Improving a minibinder against a PD(D/E)XK endonuclease domain-containing protein

The target is a PD(D/E)XK endonuclease domain-containing protein.

Target sequence: MEIAKPEVDSQGYDVIAEENGVVRHIQLKAAKVGATTPSQKIHVGLASKPSGCVVWVYFDETTLRLGPFLFFGSAPGDPLPSIEKLKIAKHTKANAEGRKTERPAIRIVTKGDFETYGTIDELYHALFVRA

Starting binder: DERVAYALAYVFALIQFFLAVRGEPSERVRELVRELAEQALEKLGDAVSEELRRRVRRRVDEILAR

All structures and binding outcomes here are computed predictions, and none has been measured in an experiment.

Round 1 makes the edit R59M in the binder's third helix, where Arg59 rests against the target's Leu64 and Arg65, close to the latter's positive charge. Computed binding goes down sharply, and the edit is dropped. The variant has no reliable placement on the target. Arginine apparently offers something that outweighs the charge repulsion, perhaps its long reach and hydrogen-bonding tip.

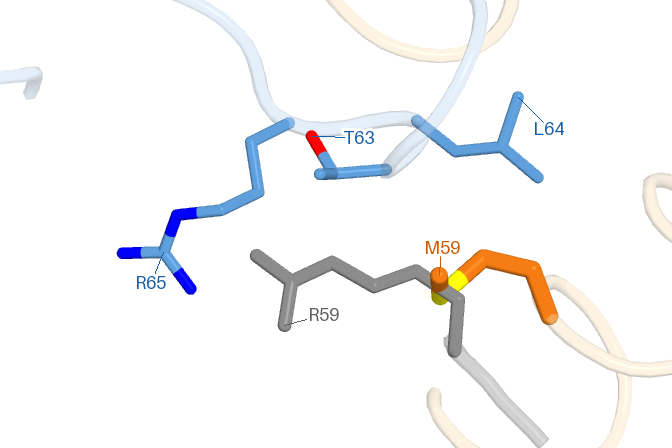
R59M beside the target's Thr63, Leu64 and Arg65, with the old side chain gray, the new one orange and target residues blue. These views use one predicted model apiece and draw its polar contacts as dashes; the text follows the consensus of the predictions, so the two can differ.

Round 2 tries F12M in the first helix, where Phe12 sits among the target's Phe59, Leu64 and Leu66. The edit is predicted to be strongly deleterious. No dependable binding mode emerges, suggesting that flexible methionine cannot replace a broad, rigid ring on this hydrophobic patch.

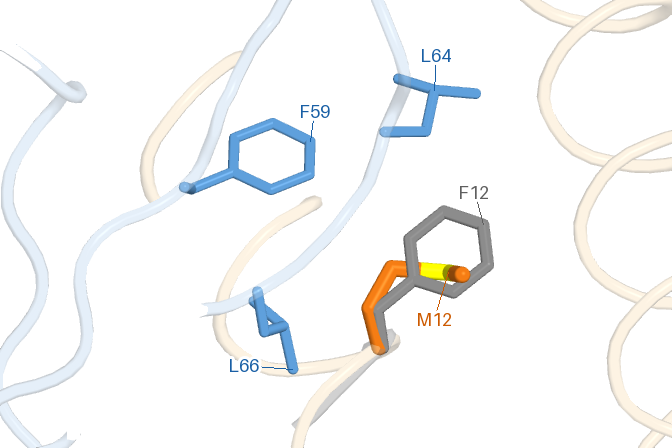
F12M with the target's Phe59, Leu64 and Leu66.

In round 3, R22Q replaces an arginine that only grazes the target's Met1. Computed binding goes up, and this becomes the best design so far. Gln22 makes no lasting target contact, while the binder's Phe18 shifts from the target's Ile3 to Met1. The benefit may be indirect, since the contacts offer no clear explanation.

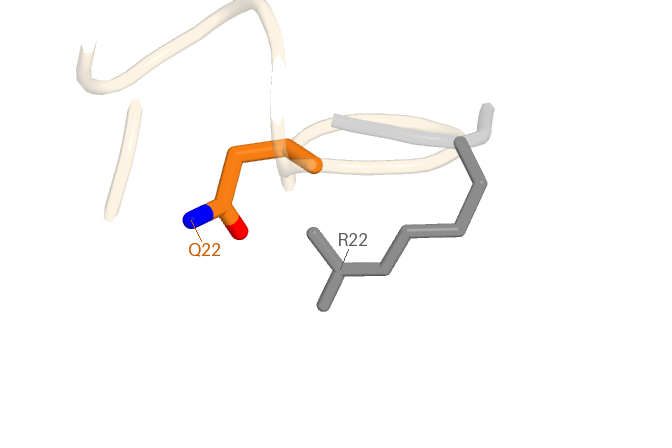
R22Q, with the old binder laid onto the new pose and no target residue near enough to draw.

Round 4, now building on R22Q, tests L8M. The binder's Leu8 leans on the target's Phe59. The edit is expected to reduce affinity greatly, and the variant finds no convincing position. Leucine's branched shape probably suits the ring better than an equally oily straight chain.

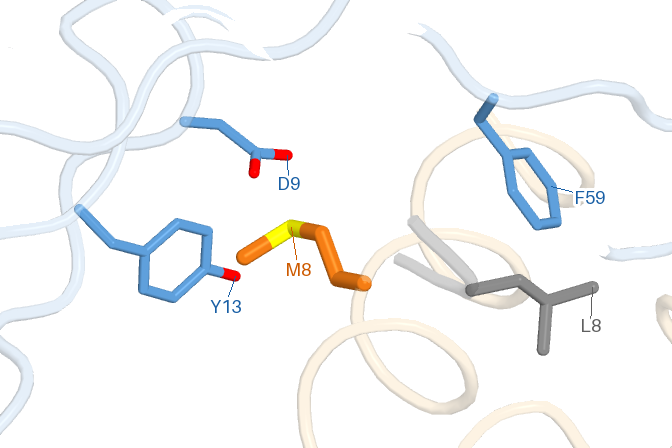
L8M, overlaid on the earlier pose, with the target's Asp9, Tyr13 and Phe59.

Round 5 brings A9S, at a binder alanine that also lies against the target's Phe59. Computed binding falls steeply. Ser9 keeps that contact, so the cost may come from burying a hydroxyl in nonpolar surroundings, or from serine's weaker preference for helices.

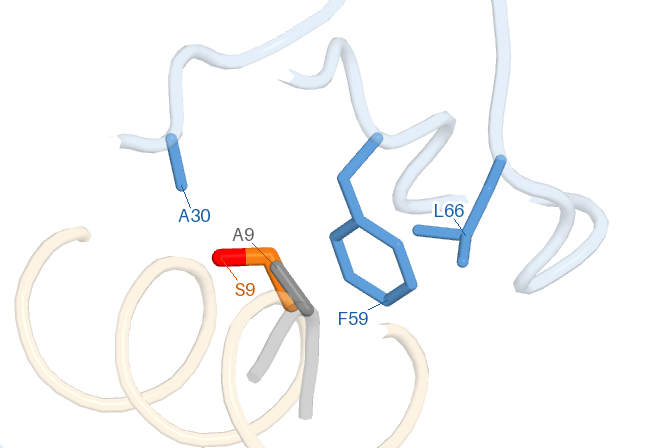
A9S with the target's Ala30, Phe59 and Leu66.

Round 6 introduces E2I. The binder's Glu2 formed a salt bridge with the target's Lys32 in the starting design, but only brushes it in the best design so far. The edit is predicted to destabilize the complex severely. Ile2 packs against Lys32, and the binder's Phe18 loses the target's Met1. Even a loose charge attraction may be worth more here than nonpolar contact.

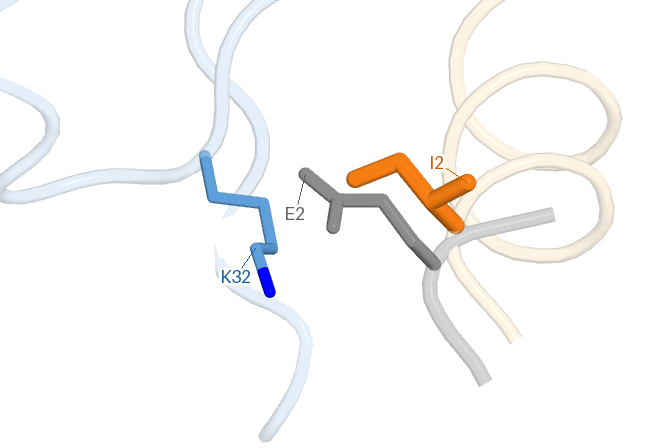
E2I next to the target's Lys32.

Round 7 tests R59Q, again replacing the arginine alongside the target's Leu64 and Arg65. A large drop in affinity is expected. The binder's placement becomes uncertain, which suggests that a shorter polar side chain substitutes no better than methionine.

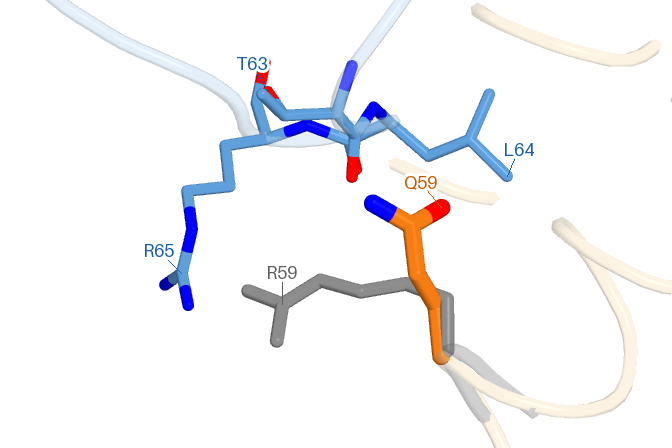
R59Q, overlaid on the earlier pose, with the target's Thr63, Leu64 and Arg65.

In round 8, A5E changes a binder alanine that nestles against the target's Glu61. Computed binding goes far down, with no trustworthy arrangement of the complex. The new glutamate plausibly both crowds Glu61 and repels its negative charge.

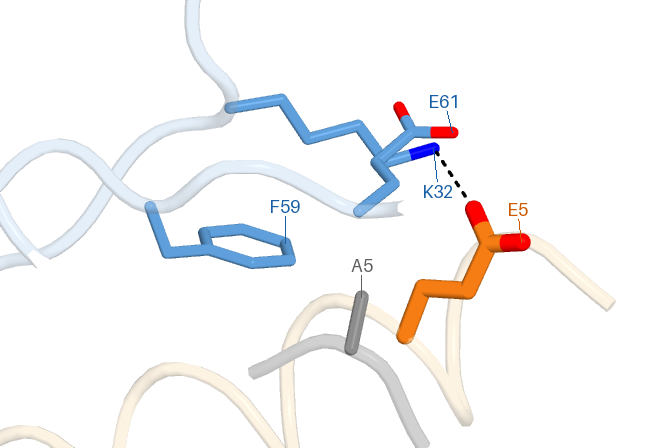
A5E with the target's Lys32, Phe59 and Glu61.

Round 9 makes Q16M, where the binder's Gln16 touches the target's Leu66. This is predicted to be highly deleterious, and no clear binding mode remains. Methionine would seem to suit a leucine neighbor, so the known contacts do not explain the result.

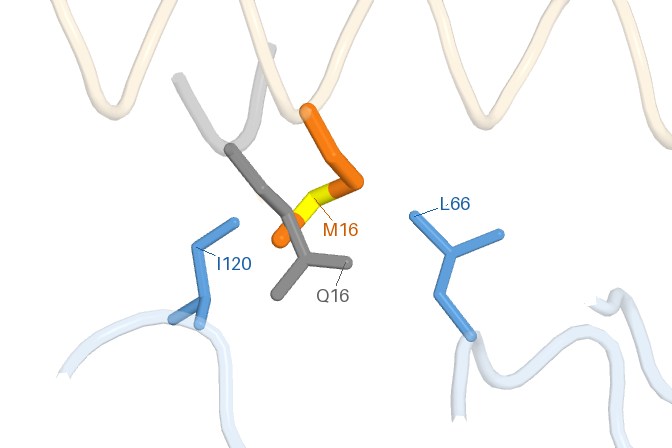
Q16M with the target's Leu66 and Ile120.

Round 10 tries F18N, replacing a ring that rests on the target's Met1. The edit is expected to reduce affinity. Asn18 touches the target's Ile3 instead, and the binder's Val11, Gln16 and Phe17 pick up the target's Pro6, Ile120 and Met1, respectively. These additions apparently fail to make up for the lost hydrophobic ring.

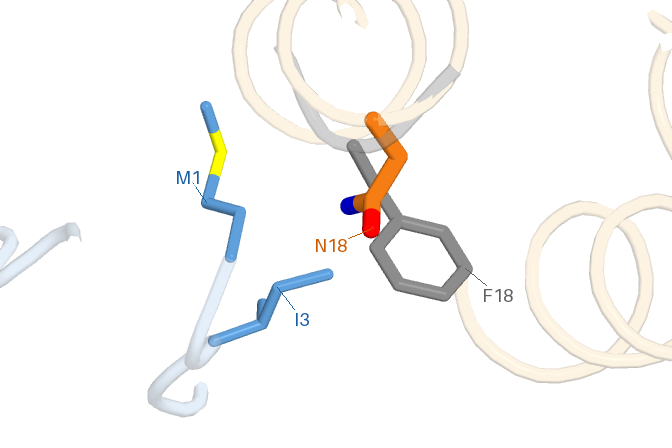
F18N with the target's Met1 and Ile3.

Round 11 tests A9M at the alanine facing the target's Phe59. The edit is predicted to destabilize the complex greatly. The variant cannot be placed with confidence, probably because there is too little room for a long side chain.

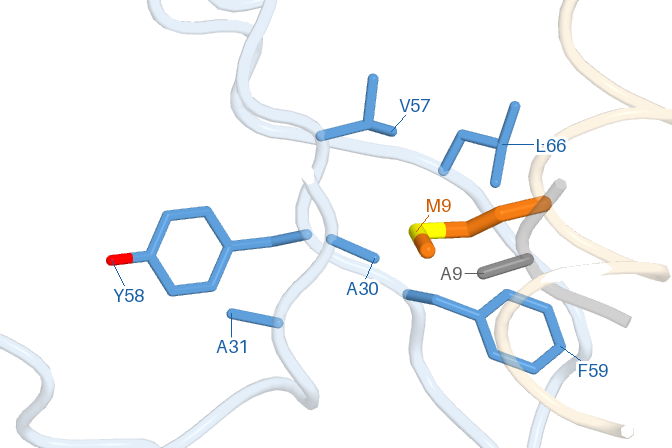
A9M with the target's Ala30, Ala31, Val57, Tyr58, Phe59 and Leu66.

In round 12, F18G removes the side chain lying on the target's Met1. Computed binding drops heavily, and Gly18 scarcely reaches Met1. Glycine offers even less surface than asparagine and tends to loosen helices, which could explain the larger loss.

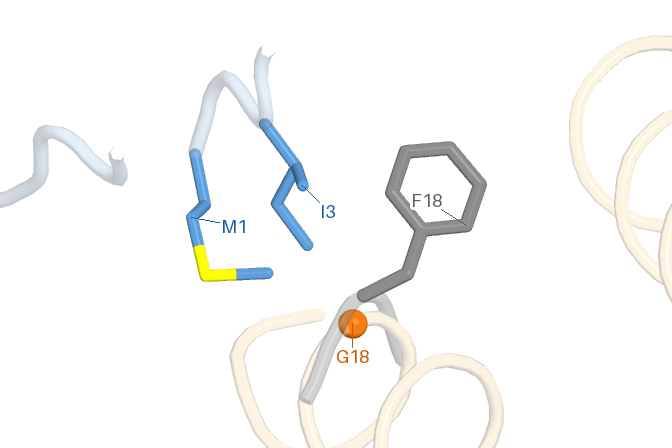
F18G with the target's Met1 and Ile3.

Round 13 makes A9L, another replacement of the alanine against the target's Phe59. It is expected to reduce affinity sharply, and the complex has no well-defined arrangement. Together with serine and methionine, this points to a tight, nonpolar space sized for a methyl group.

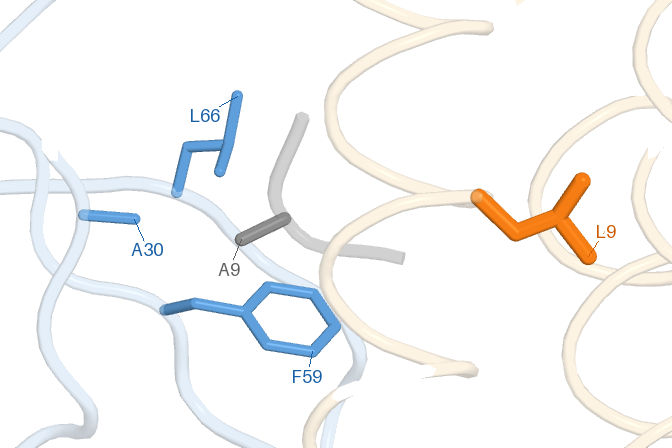
A9L, overlaid on the earlier pose, with the target's Ala30, Phe59 and Leu66.

Round 14 introduces F17K. The binder's Phe17 lies among the target's Leu28, Ile120, Leu123 and Leu127. The edit is predicted to be severely deleterious. No reliable placement survives, likely because burying a charge among these hydrocarbon side chains is costly.

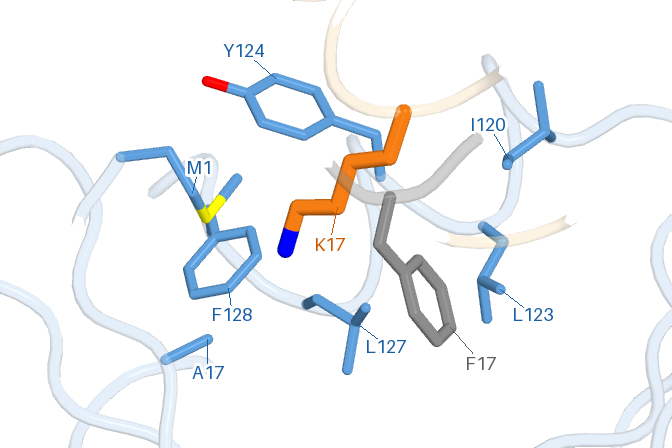
F17K with the target's Met1, Ala17, Ile120, Leu123, Tyr124, Leu127 and Phe128.

Round 15 tries F17L in the same cluster of the target's Leu28, Ile120, Leu123 and Leu127. It is expected to enhance affinity, and joins R22Q in the best design so far. Leu17 only lightly touches the target's Met1, Ile120 and Leu127, while the binder's Gln16 gains contact with Ile120. A smaller side chain that stays hydrophobic may let the helix settle more comfortably.

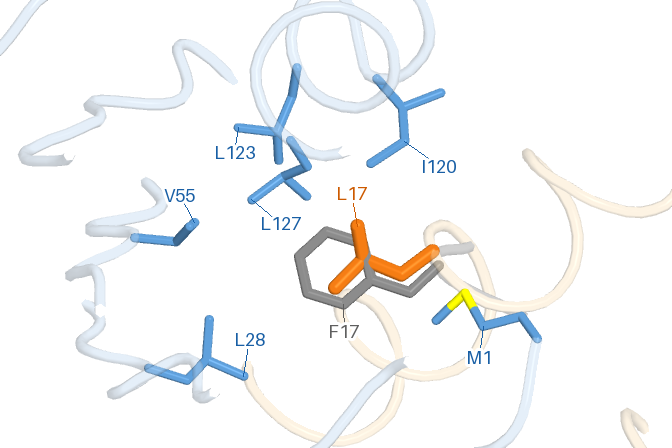
F17L with the target's Met1, Leu28, Val55, Ile120, Leu123 and Leu127.

Round 16 tests R59K. In the best design so far, Arg59 lies along the target's Leu64 and Arg65 and hydrogen-bonds to the Leu64 backbone. Computed binding goes down by a wide margin. Lys59 still touches Leu64 but loses the hydrogen bond and the Arg65 contact, while the binder's Leu14 gains the target's Tyr13. Positive charge alone seems insufficient, and all the substitutions here point to a need for arginine's guanidinium group.

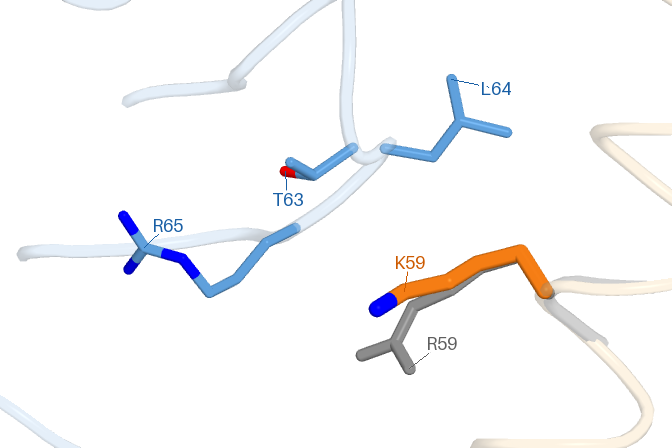
R59K with the target's Thr63, Leu64 and Arg65.

In round 17, V21I enlarges a valine that contacts the target's Met1, Glu19 and Tyr124. The edit is predicted to stabilize the complex and is carried forward. Ile21 keeps those partners and also reaches the target's Phe128, while the binder's Leu14 meets the target's Tyr13. The extra carbon probably fills spare room beside the aromatic rings.

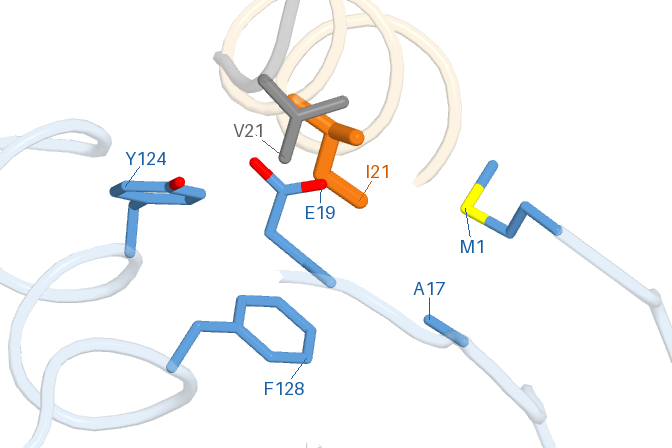
V21I with the target's Met1, Ala17, Glu19, Tyr124 and Phe128.

Round 18 makes A7Q, at a binder alanine in only faint contact with the target's Val8. The edit is predicted to be neutral and is not kept. Gln7 packs against the target's Tyr13 and hydrogen-bonds to it, but that bond may merely replace one with water.

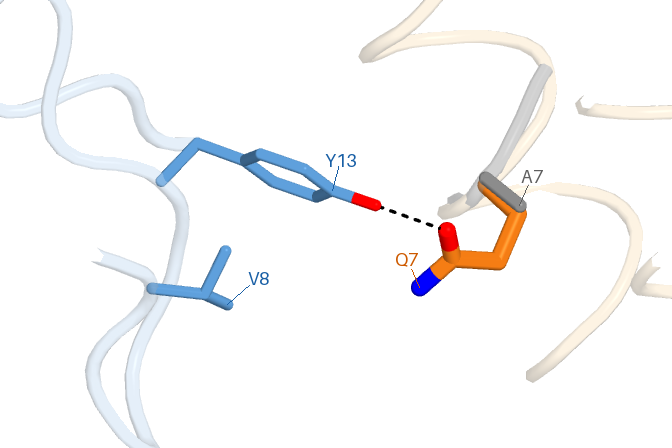
A7Q with the target's Val8 and Tyr13.

The best design overall carries F17L/V21I/R22Q. Its modelled interface is confident, and its computed binding is far stronger than that of the starting binder.

Final sequence: DERVAYALAYVFALIQLFLAIQGEPSERVRELVRELAEQALEKLGDAVSEELRRRVRRRVDEILAR

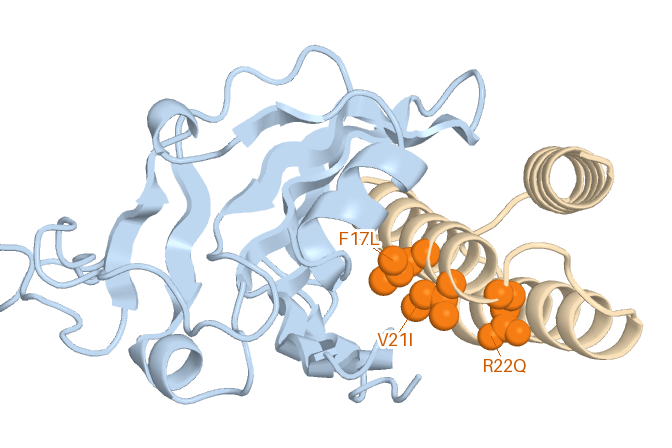
The final complex, with the target pale blue, the binder pale orange and the side chains changed from the start as orange spheres.

For this target, the predictions favor a largely hydrophobic helix face with closely matched side chain sizes. Around the target's Phe59, Leu64 and Leu66, they favor branched Leu8, tiny Ala9 and aromatic Phe12 on the binder. Toward the target's Met1, Tyr124 and Phe128 there is more room for adjustment, with leucine preferred at binder position 17, isoleucine at 21 and a large hydrophobic ring at 18. The binder's Tyr10 also carries the interface, covering the target's Gly12, Tyr13 and Leu28 through Ala30, though it was never varied.

Among the binder's polar residues, the predictions favor Glu2 near the target's Lys32, Gln16 beside Leu66 and Ile120, and glutamine over arginine at position 22. Arg59 is preferred despite the like charge nearby, and it and the untested Arg55 hydrogen-bond to backbone in the target's Glu61 to Leu64 stretch. The predictions argue against charge at binder position 17, an acid facing the target's Glu61, bulk or polarity at binder position 9, and treating methionine as a safe stand-in. An added contact alone does not guarantee better computed binding.